Client: A tyrosine stands on a helix near the start of my target, prophage pi2 protein 38 from Clostridia. I have a nanobody design aimed at that face.

Target: MTQPEFYNLIQSAGYPVVYHSFKASEEDPTKPPYIIYLITGSNNIGADNKVKVKINKYRVELYTSKKDLEAEQSLENVFDNASIFYDKVEVYIDTESMLQIIYEVEI

Starting nanobody: QVQLVESGGGLVQVGGSLRLSCVVSGSDFSSSFVGWYRQAPGKRREMVADIFSNGKTNYAGSVKGRFTISRDNAKKTSYLQMNNVKPEDTGVYYCRLLNGEDYWGQGTQVTVSS

A model of the two together, with the target as the first chain:
Amino acid sequence: MTQPEFYNLIQSAGYPVVYHSFKASEEDPTKPPYIIYLITGSNNIGADNKVKVKINKYRVELYTSKKDLEAEQSLENVFDNASIFYDKVEVYIDTESMLQIIYEVEI
Amino acid sequence: QVQLVESGGGLVQVGGSLRLSCVVSGSDFSSSFVGWYRQAPGKRREMVADIFSNGKTNYAGSVKGRFTISRDNAKKTSYLQMNNVKPEDTGVYYCRLLNGEDYWGQGTQVTVSS
């Protein structure tokens, strides 16, 4: 799945989405929940010394100000409805007082 | 290159109406998220309204029922209709576009007078 197609998919969760980082002019007004994603690599299927199927590895990070099951469910529903397998890890970010939910996706 | 140009700001009386426009160039507007934000002097920039590519909208509690965000994909334009304006609506209004990247306009001043 191409990066523009993947953006369109994950924005349907109903939260602001950006690749890598939000651009702040002076103060970033983006409030949780929000989603950041990035390409972390590829897992292409090759034959005859060339790429036959292009598979991107995406890391999708959902940020919330506290445990937010509704935000998690909204994003997970997007993956489930698209039949996308994901791994999930939860991390608390002390310096930002935020919860980070990390989804690892290959598509 | 992507550019966002806000217009329609100016002086408006309390209880009056004003329509802001944000014209986007250099991007596939139809697949983008658009947001309107405002900043009063000495305050942080805050969300006012946003609209997703599927037409879903969100509003700050302070403007809900008074402001309406819309989009016209053919014109690559977002509108913010401001009705029943209050003194606290005074500030610089900024358009924001997310398409995987994060873009901001230069802003348009709105001043609500009594």
């Amino acid at each position: 799945m191409t990066q523009p197609e993947f953006y369109n998919l994950i924005q349907s969760a109903g939260y602001p989405v950006v690749y890598h980082s939000f651009k702040a002019s002076e103060e970033d007004p983006t409030k949780p929940p929000y989603i950041i994603y990035l390409i972390t690599g590829s897992n292409n299927i090759g034959a005859d010394n060339k790429v036959k199927v292009k598979i991107n590895k995406y890391r999708v990070e959902l940020y919330t100000s506290k445990k937010d099951l509704e935000a998690e469910q909204s994003l997970e529903n997007v993956f489930d409805n698209a039949s996308i397998f994901y791994d999930k890890v939860e991390v608390y970010i002390d310096t930002e007082s935020m919860l980070q939910i990390i989804y690892e996706v290959e598509i | 290159q992507v550019q966002l140009v806000e217009s329609g700001g100016g002086l408006v009386q309390v209880g009056g109406s004003l329509r802001l426009s944000c014209v986007v160039s250099g991007s596939d507007f139809s697949s983008s998220f658009v947001g309107w934000y405002r900043q009063a002097p000495g305050k942080r920039r805050e969300m006012v309204a946003d609209i997703f590519s599927n037409g879903k909208t969100n509003y700050a509690g302070s403007v809900k029922g008074r402001f309406t965000i819309s989009r016209d994909n053919a014109k690559k334009t977002s509108y913010l209709q401001m009705n029943n304006v209050k003194p606290e609506d005074t500030g610089v209004y900024y358009c924001r576009l997310l398409n995987g990247e994060d873009y901001w306009g230069q802003g348009t001043q709105v001043t609500v007078s009594s």

Consultant: That is the target's Y7. The starting binder also meets target Q11, the loop from G14 to P16, strand residue Y19, and a loop carrying F22, K23, P29 and T30. Numbering is sequential along each chain, with no antibody scheme. All structures and binding effects here are computed, not observed. Each design is compared with the best so far, the working design.

Client: Mutations are always in the binder. Does D to E at position 102 give tighter binding?

Consultant: No, predicted binding is far weaker. In CDR3, D102 rests against target K23 and hydrogen-bonds to its backbone. Glutamate keeps the charge but yields no reliable model of the complex, so charge alone seems insufficient.

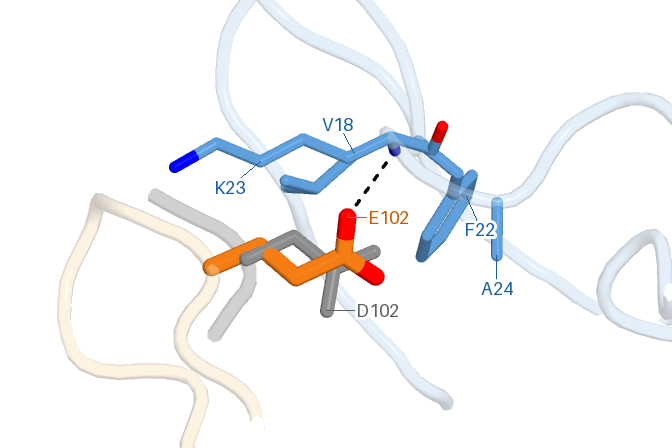
D to E at position 102 near target F22 and K23, with the old side chain gray, the new orange and target residues blue. These views use one predicted model apiece and draw its polar contacts as dashes; the text follows the consensus of the predictions, so the two can differ.

Client: Consider S to W at position 32. Does it raise, lower or preserve binding?

Consultant: It lowers predicted binding. S32, in CDR1, only grazes target Q11. Tryptophan's bulk may disturb the loop, but its placement is too uncertain to say.

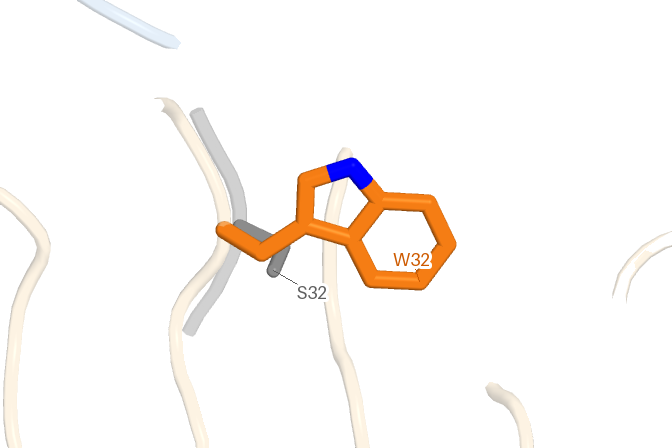
S to W at position 32, with no target residue close enough to draw.

Client: How does D to V at position 102 alter the interaction?

Consultant: The modelled interaction is greatly diminished. Valine's side chain cannot replace aspartate's hydrogen bond to target K23, and no dependable arrangement emerges.

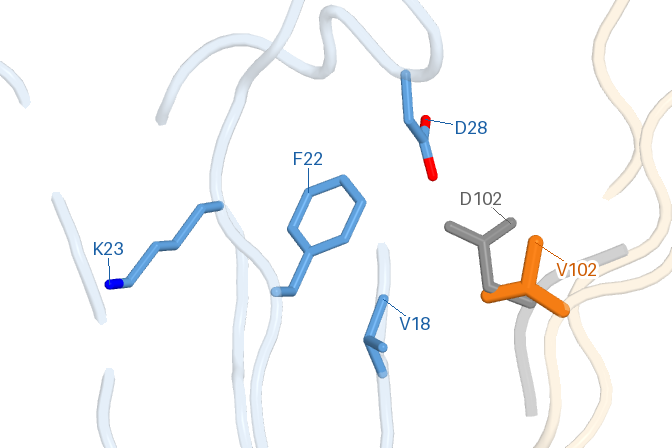
D to V at position 102 near target F22, K23 and D28.

Client: Is binding damaged by S to N at position 31, N to Y at 99 and D to V at 102 together?

Consultant: Yes, predicted binding suffers badly. Originally, S31's backbone bonds to target Q11 and N99 brushes target Y7; the new contacts are unresolved. V102 is costly alone, so this says little about its companions.

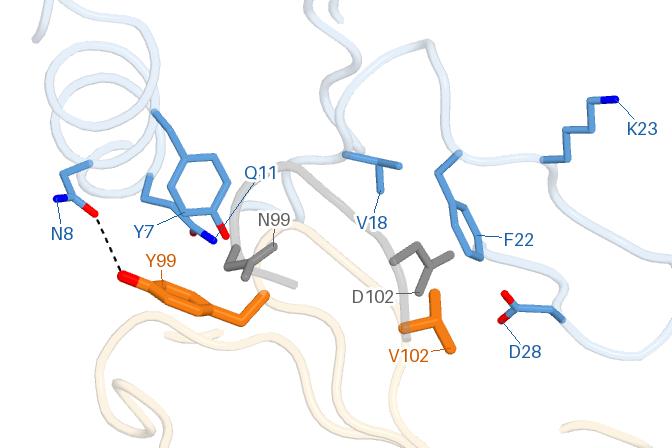
D to V at position 102 and N to Y at 99, with target Y7, N8, F22 and K23.

Client: Which way does binding move with S to N at position 31, G to M at 100 and D to V at 102?

Consultant: Steeply downward, in the prediction. G100 shares a backbone hydrogen bond with target Y19, but the variant cannot be placed reliably. Again, V102 could mask the other mutations.

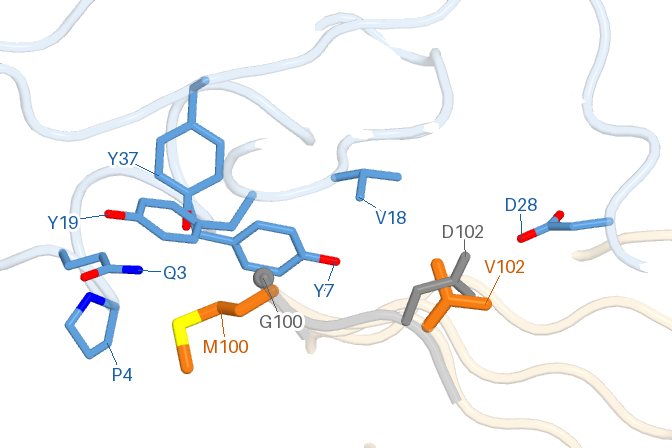
G to M at position 100 and D to V at 102, with target P4, Y7, Y19 and D28.

Client: Do L to V at position 98, N to Y at 99 and D to V at 102 tighten binding?

Consultant: No, it is expected to be much weaker. L98 lies against target P16 and F22, and its backbone bonds to Y7. With V102 present and the binder's position uncertain, I cannot judge the shorter side chain at 98.

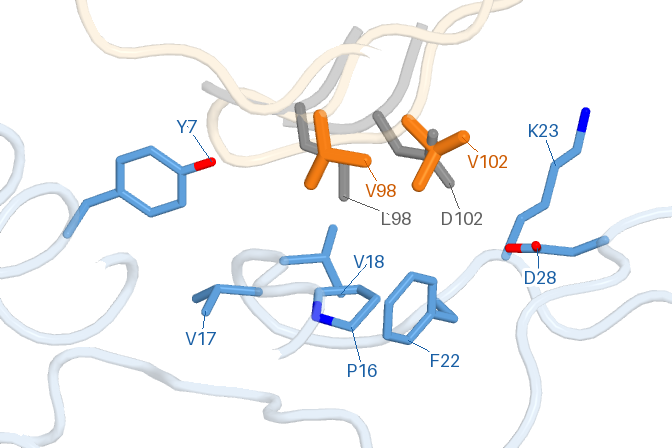
L to V at position 98 and D to V at 102, with target P16, F22 and K23.

Client: What does D to M at position 102 do?

Consultant: It lowers predicted binding sharply, leaving no trustworthy complex. Acidic, branched and flexible nonpolar replacements all fare poorly, suggesting that aspartate's short polar side chain suits the contact with target K23 in this design.

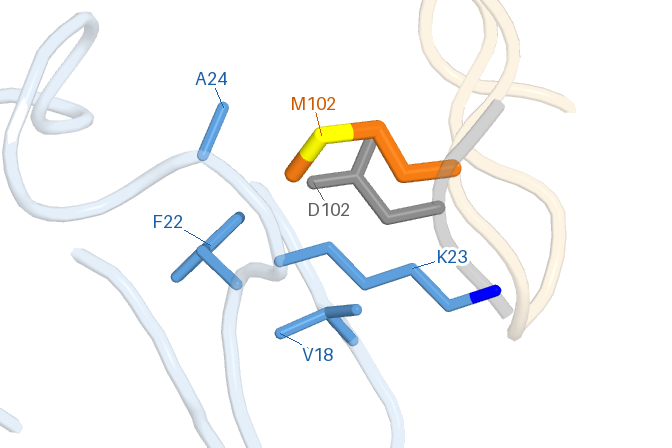
D to M at position 102 near target F22 and K23.

Client: How does S to H at position 32 affect the interaction?

Consultant: The computed interaction is much diminished, and its geometry unclear. Serine's faint contact with target Q11 hardly explains that. Perhaps this part of CDR1 tolerates rings poorly.

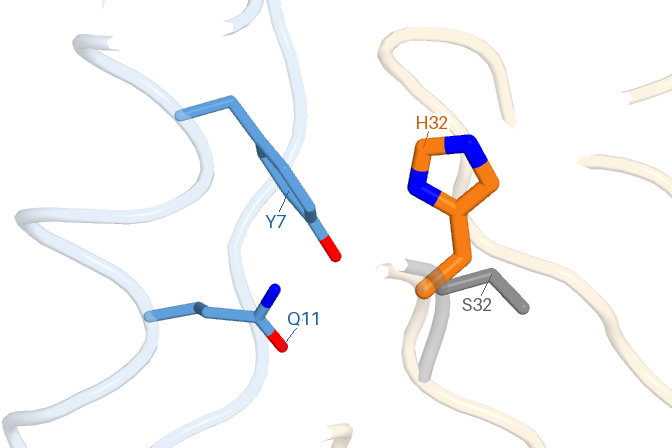
S to H at position 32, laid onto the earlier design's pose, with target Y7 and Q11.

Client: Do L to V at position 98 and G to M at 100 harm binding?

Consultant: Yes, predicted binding suffers greatly. Both alter CDR3 where it meets target Y7, P16, Y19 and F22. Without a credible complex, I cannot separate their effects.

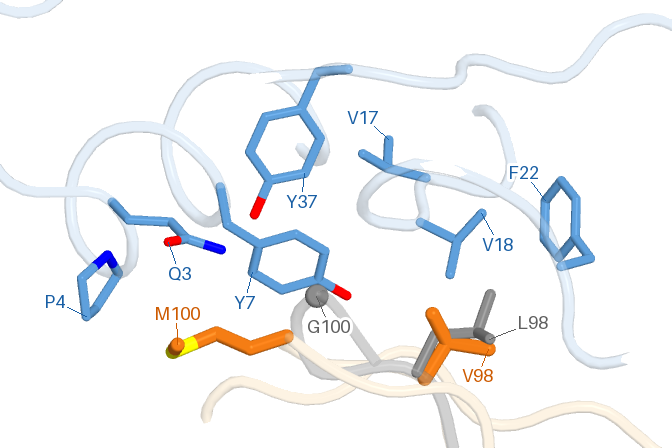
L to V at position 98 and G to M at 100, with target Y7, V18 and F22.

Client: Which direction do N to Y at position 99 and G to Q at 100 take it?

Consultant: Upward: predicted binding improves, and this becomes the working design. Y99 presses against target Y7, which asparagine only skimmed. Q100 keeps the backbone bond to target Y19 and adds contact with P4 and Y7. Covering more of the helix probably helps, though the mutations are not tested separately.

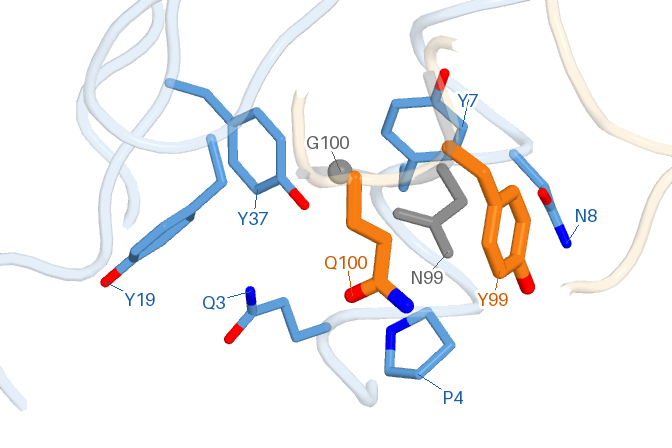
G to Q at position 100 and N to Y at 99, with target P4, Y7 and Y19.

Client: On that background, does D to V at position 102 bind more tightly?

Consultant: No, far less tightly by prediction. Here D102 touches target F22 and K23 and bonds to the K23 backbone. With valine, the complex is again uncertain despite the additions at 99 and 100.

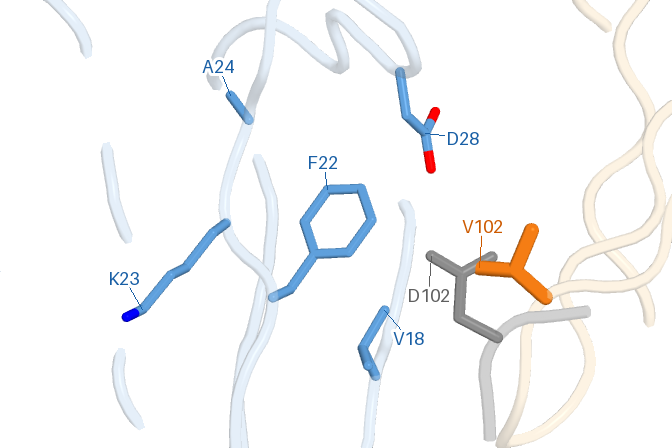
D to V at position 102 near target F22, K23 and D28.

Client: Consider S to N at position 31, F to A at 52 and Q to M at 100.

Consultant: They raise predicted binding, and all three enter the working design. N31 touches target N8 and bonds to Q11, where serine used its backbone. In CDR2, A52 keeps only target G14 of phenylalanine's contacts with G14 through P16, while binder F33 gains Y15. M100 lies against target P4 and Y7, a plausible home for a nonpolar chain, and its backbone bonds to Y7 instead of Y19.

Binder Y99 also gains a hydrogen bond to target N8. D102 loses its F22 and K23 contacts, so those are apparently dispensable here. No single mutation can take the credit.

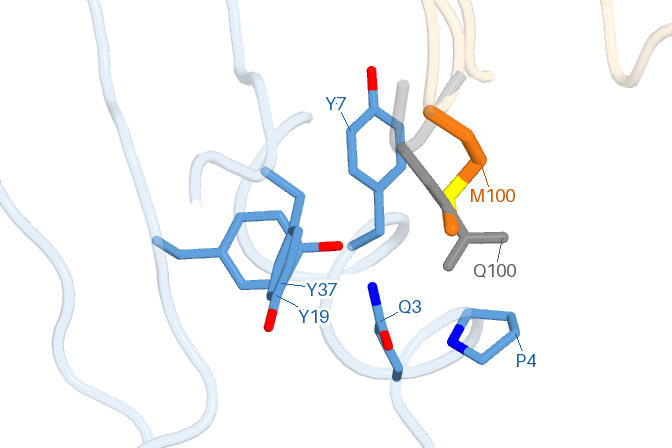
Q to M at position 100, with target P4, Y7 and Y19.

Client: How do F to I at position 33, L to H at 98 and Y to F at 99 alter things?

Consultant: The predicted interaction is greatly diminished, with no reliable placement. F33 covers target Y15 and P16, L98 meets P16, and Y99 bonds to N8. Removing a ring, putting a polar group beside proline or dropping a hydroxyl could each contribute.

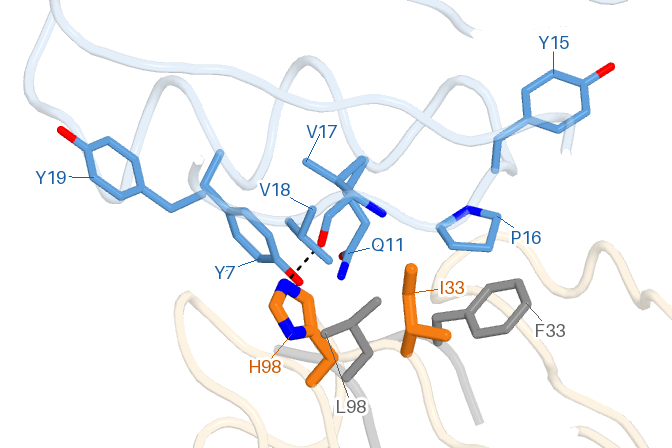
L to H at position 98 and F to I at 33, with target Y7, Y15 and P16.

Client: Assess whether S to P at position 32 and Y to E at 99 damage binding.

Consultant: They do, severely, in the model. P32 grazes target Q11 as serine does. E99 makes a backbone bond to target Y7 but loses tyrosine's packing there and its bond to N8. Binder N31 loses N8 and Q11, S53 shifts its bond to the Q11 backbone, and M100 gains target Q3. The hold on the helix seems loosened, though either mutation could be responsible.

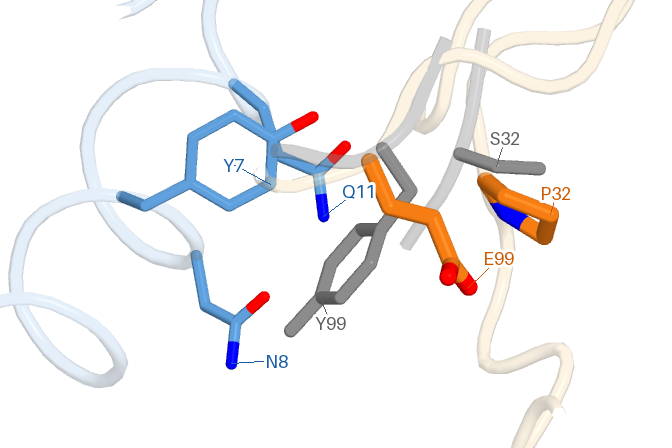
Y to E at position 99 and S to P at 32, with target Y7, N8 and Q11.

Client: Which way with N to T at position 31, Y to S at 99 and M to W at 100?

Consultant: Predicted binding deteriorates steeply. T31 bonds to target N8 instead of Q11, and S99 scarcely reaches target Y7 and V17. W100 spreads across target Q3, P4 and Y7 but lacks methionine's backbone bond, while binder M47 gains target K31. The added contacts apparently cannot offset the losses.

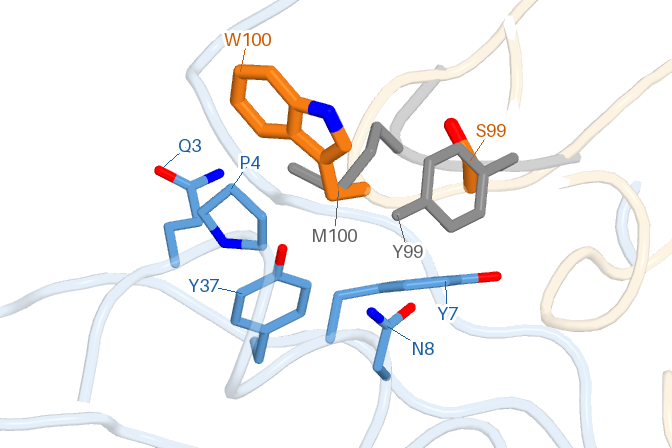
M to W at position 100 and Y to S at 99, with target P4, Y7 and N8.

Client: Does L to V at position 98, alone, bind more tightly?

Consultant: Yes, more tightly in the prediction, so it joins the working design. Both side chains sit against target P16, so the contacts don't explain the gain. Valine appears in poor designs earlier, but with other mutations and on another background.

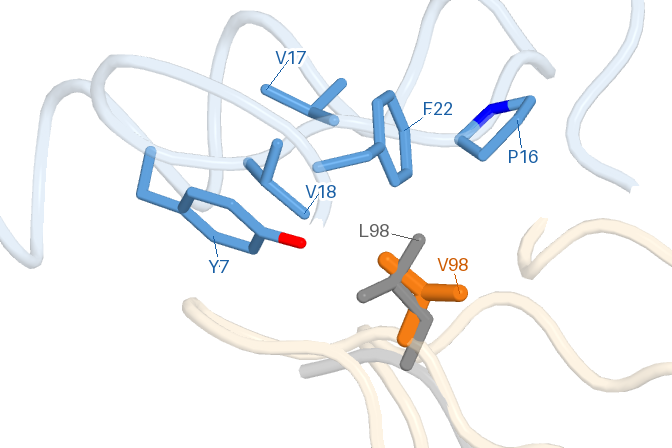
L to V at position 98, with target Y7, P16 and V18.

Client: Consider S to R at position 53. What happens to binding?

Consultant: Predicted binding drops heavily. R53, in CDR2, keeps serine's bond to target Q11 and adds one to the N8 backbone, while binder R44 gains contact with target E27. But binder N31 loses N8 and keeps only a backbone bond to Q11, and binder R96 loses its salt bridge to target D28. The long arginine may displace better contacts.

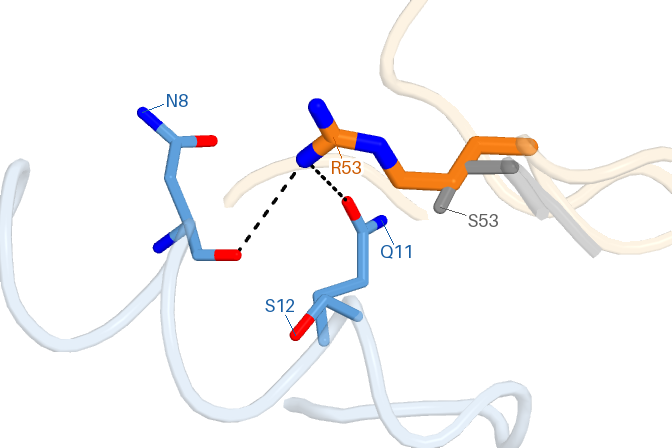
S to R at position 53, with target N8, Q11 and S12.

Client: Which design comes out best overall?

Consultant: The one carrying N31, A52, V98, Y99 and M100. Its modelled interface is confident, and it is predicted to bind far better than the start.

Final nanobody: QVQLVESGGGLVQVGGSLRLSCVVSGSDFSNSFVGWYRQAPGKRREMVADIASNGKTNYAGSVKGRFTISRDNAKKTSYLQMNNVKPEDTGVYYCRLVYMEDYWGQGTQVTVSS

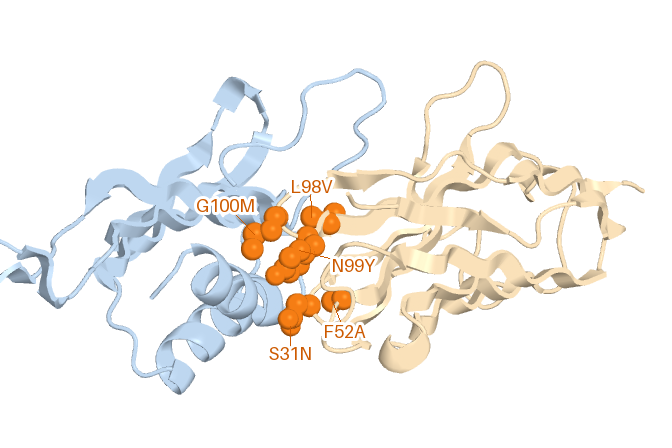
The final complex, target pale blue and binder pale orange, with side chains that differ from the start as orange spheres.

Client: What does this target want from a binder?

Consultant: The predictions favor covering its helix: tyrosine at binder position 99 against target Y7 and N8, methionine at 100 against P4 and Y7, and compact polar N31 and S53 bonding to Q11. Beside it, they favor nonpolar contact, with binder F33 on target Y15 and P16, V98 on P16 and A52 on G14. Several of these preferences rest on grouped mutations.

Unmutated positions complete the modelled interface. Binder Y37 and W104 meet target P29, and K56 bonds to Y15. Binder R45 and R96 pair with the acidic E27 and D28, and R96 also bonds to T30.

The predictions argue against tryptophan or histidine at 32, arginine at 53, and combinations that remove tyrosine from 99. They also favor keeping D102, with one caution: it ends up near the like-charged target D28, and no replacement is tested after its K23 contact disappears.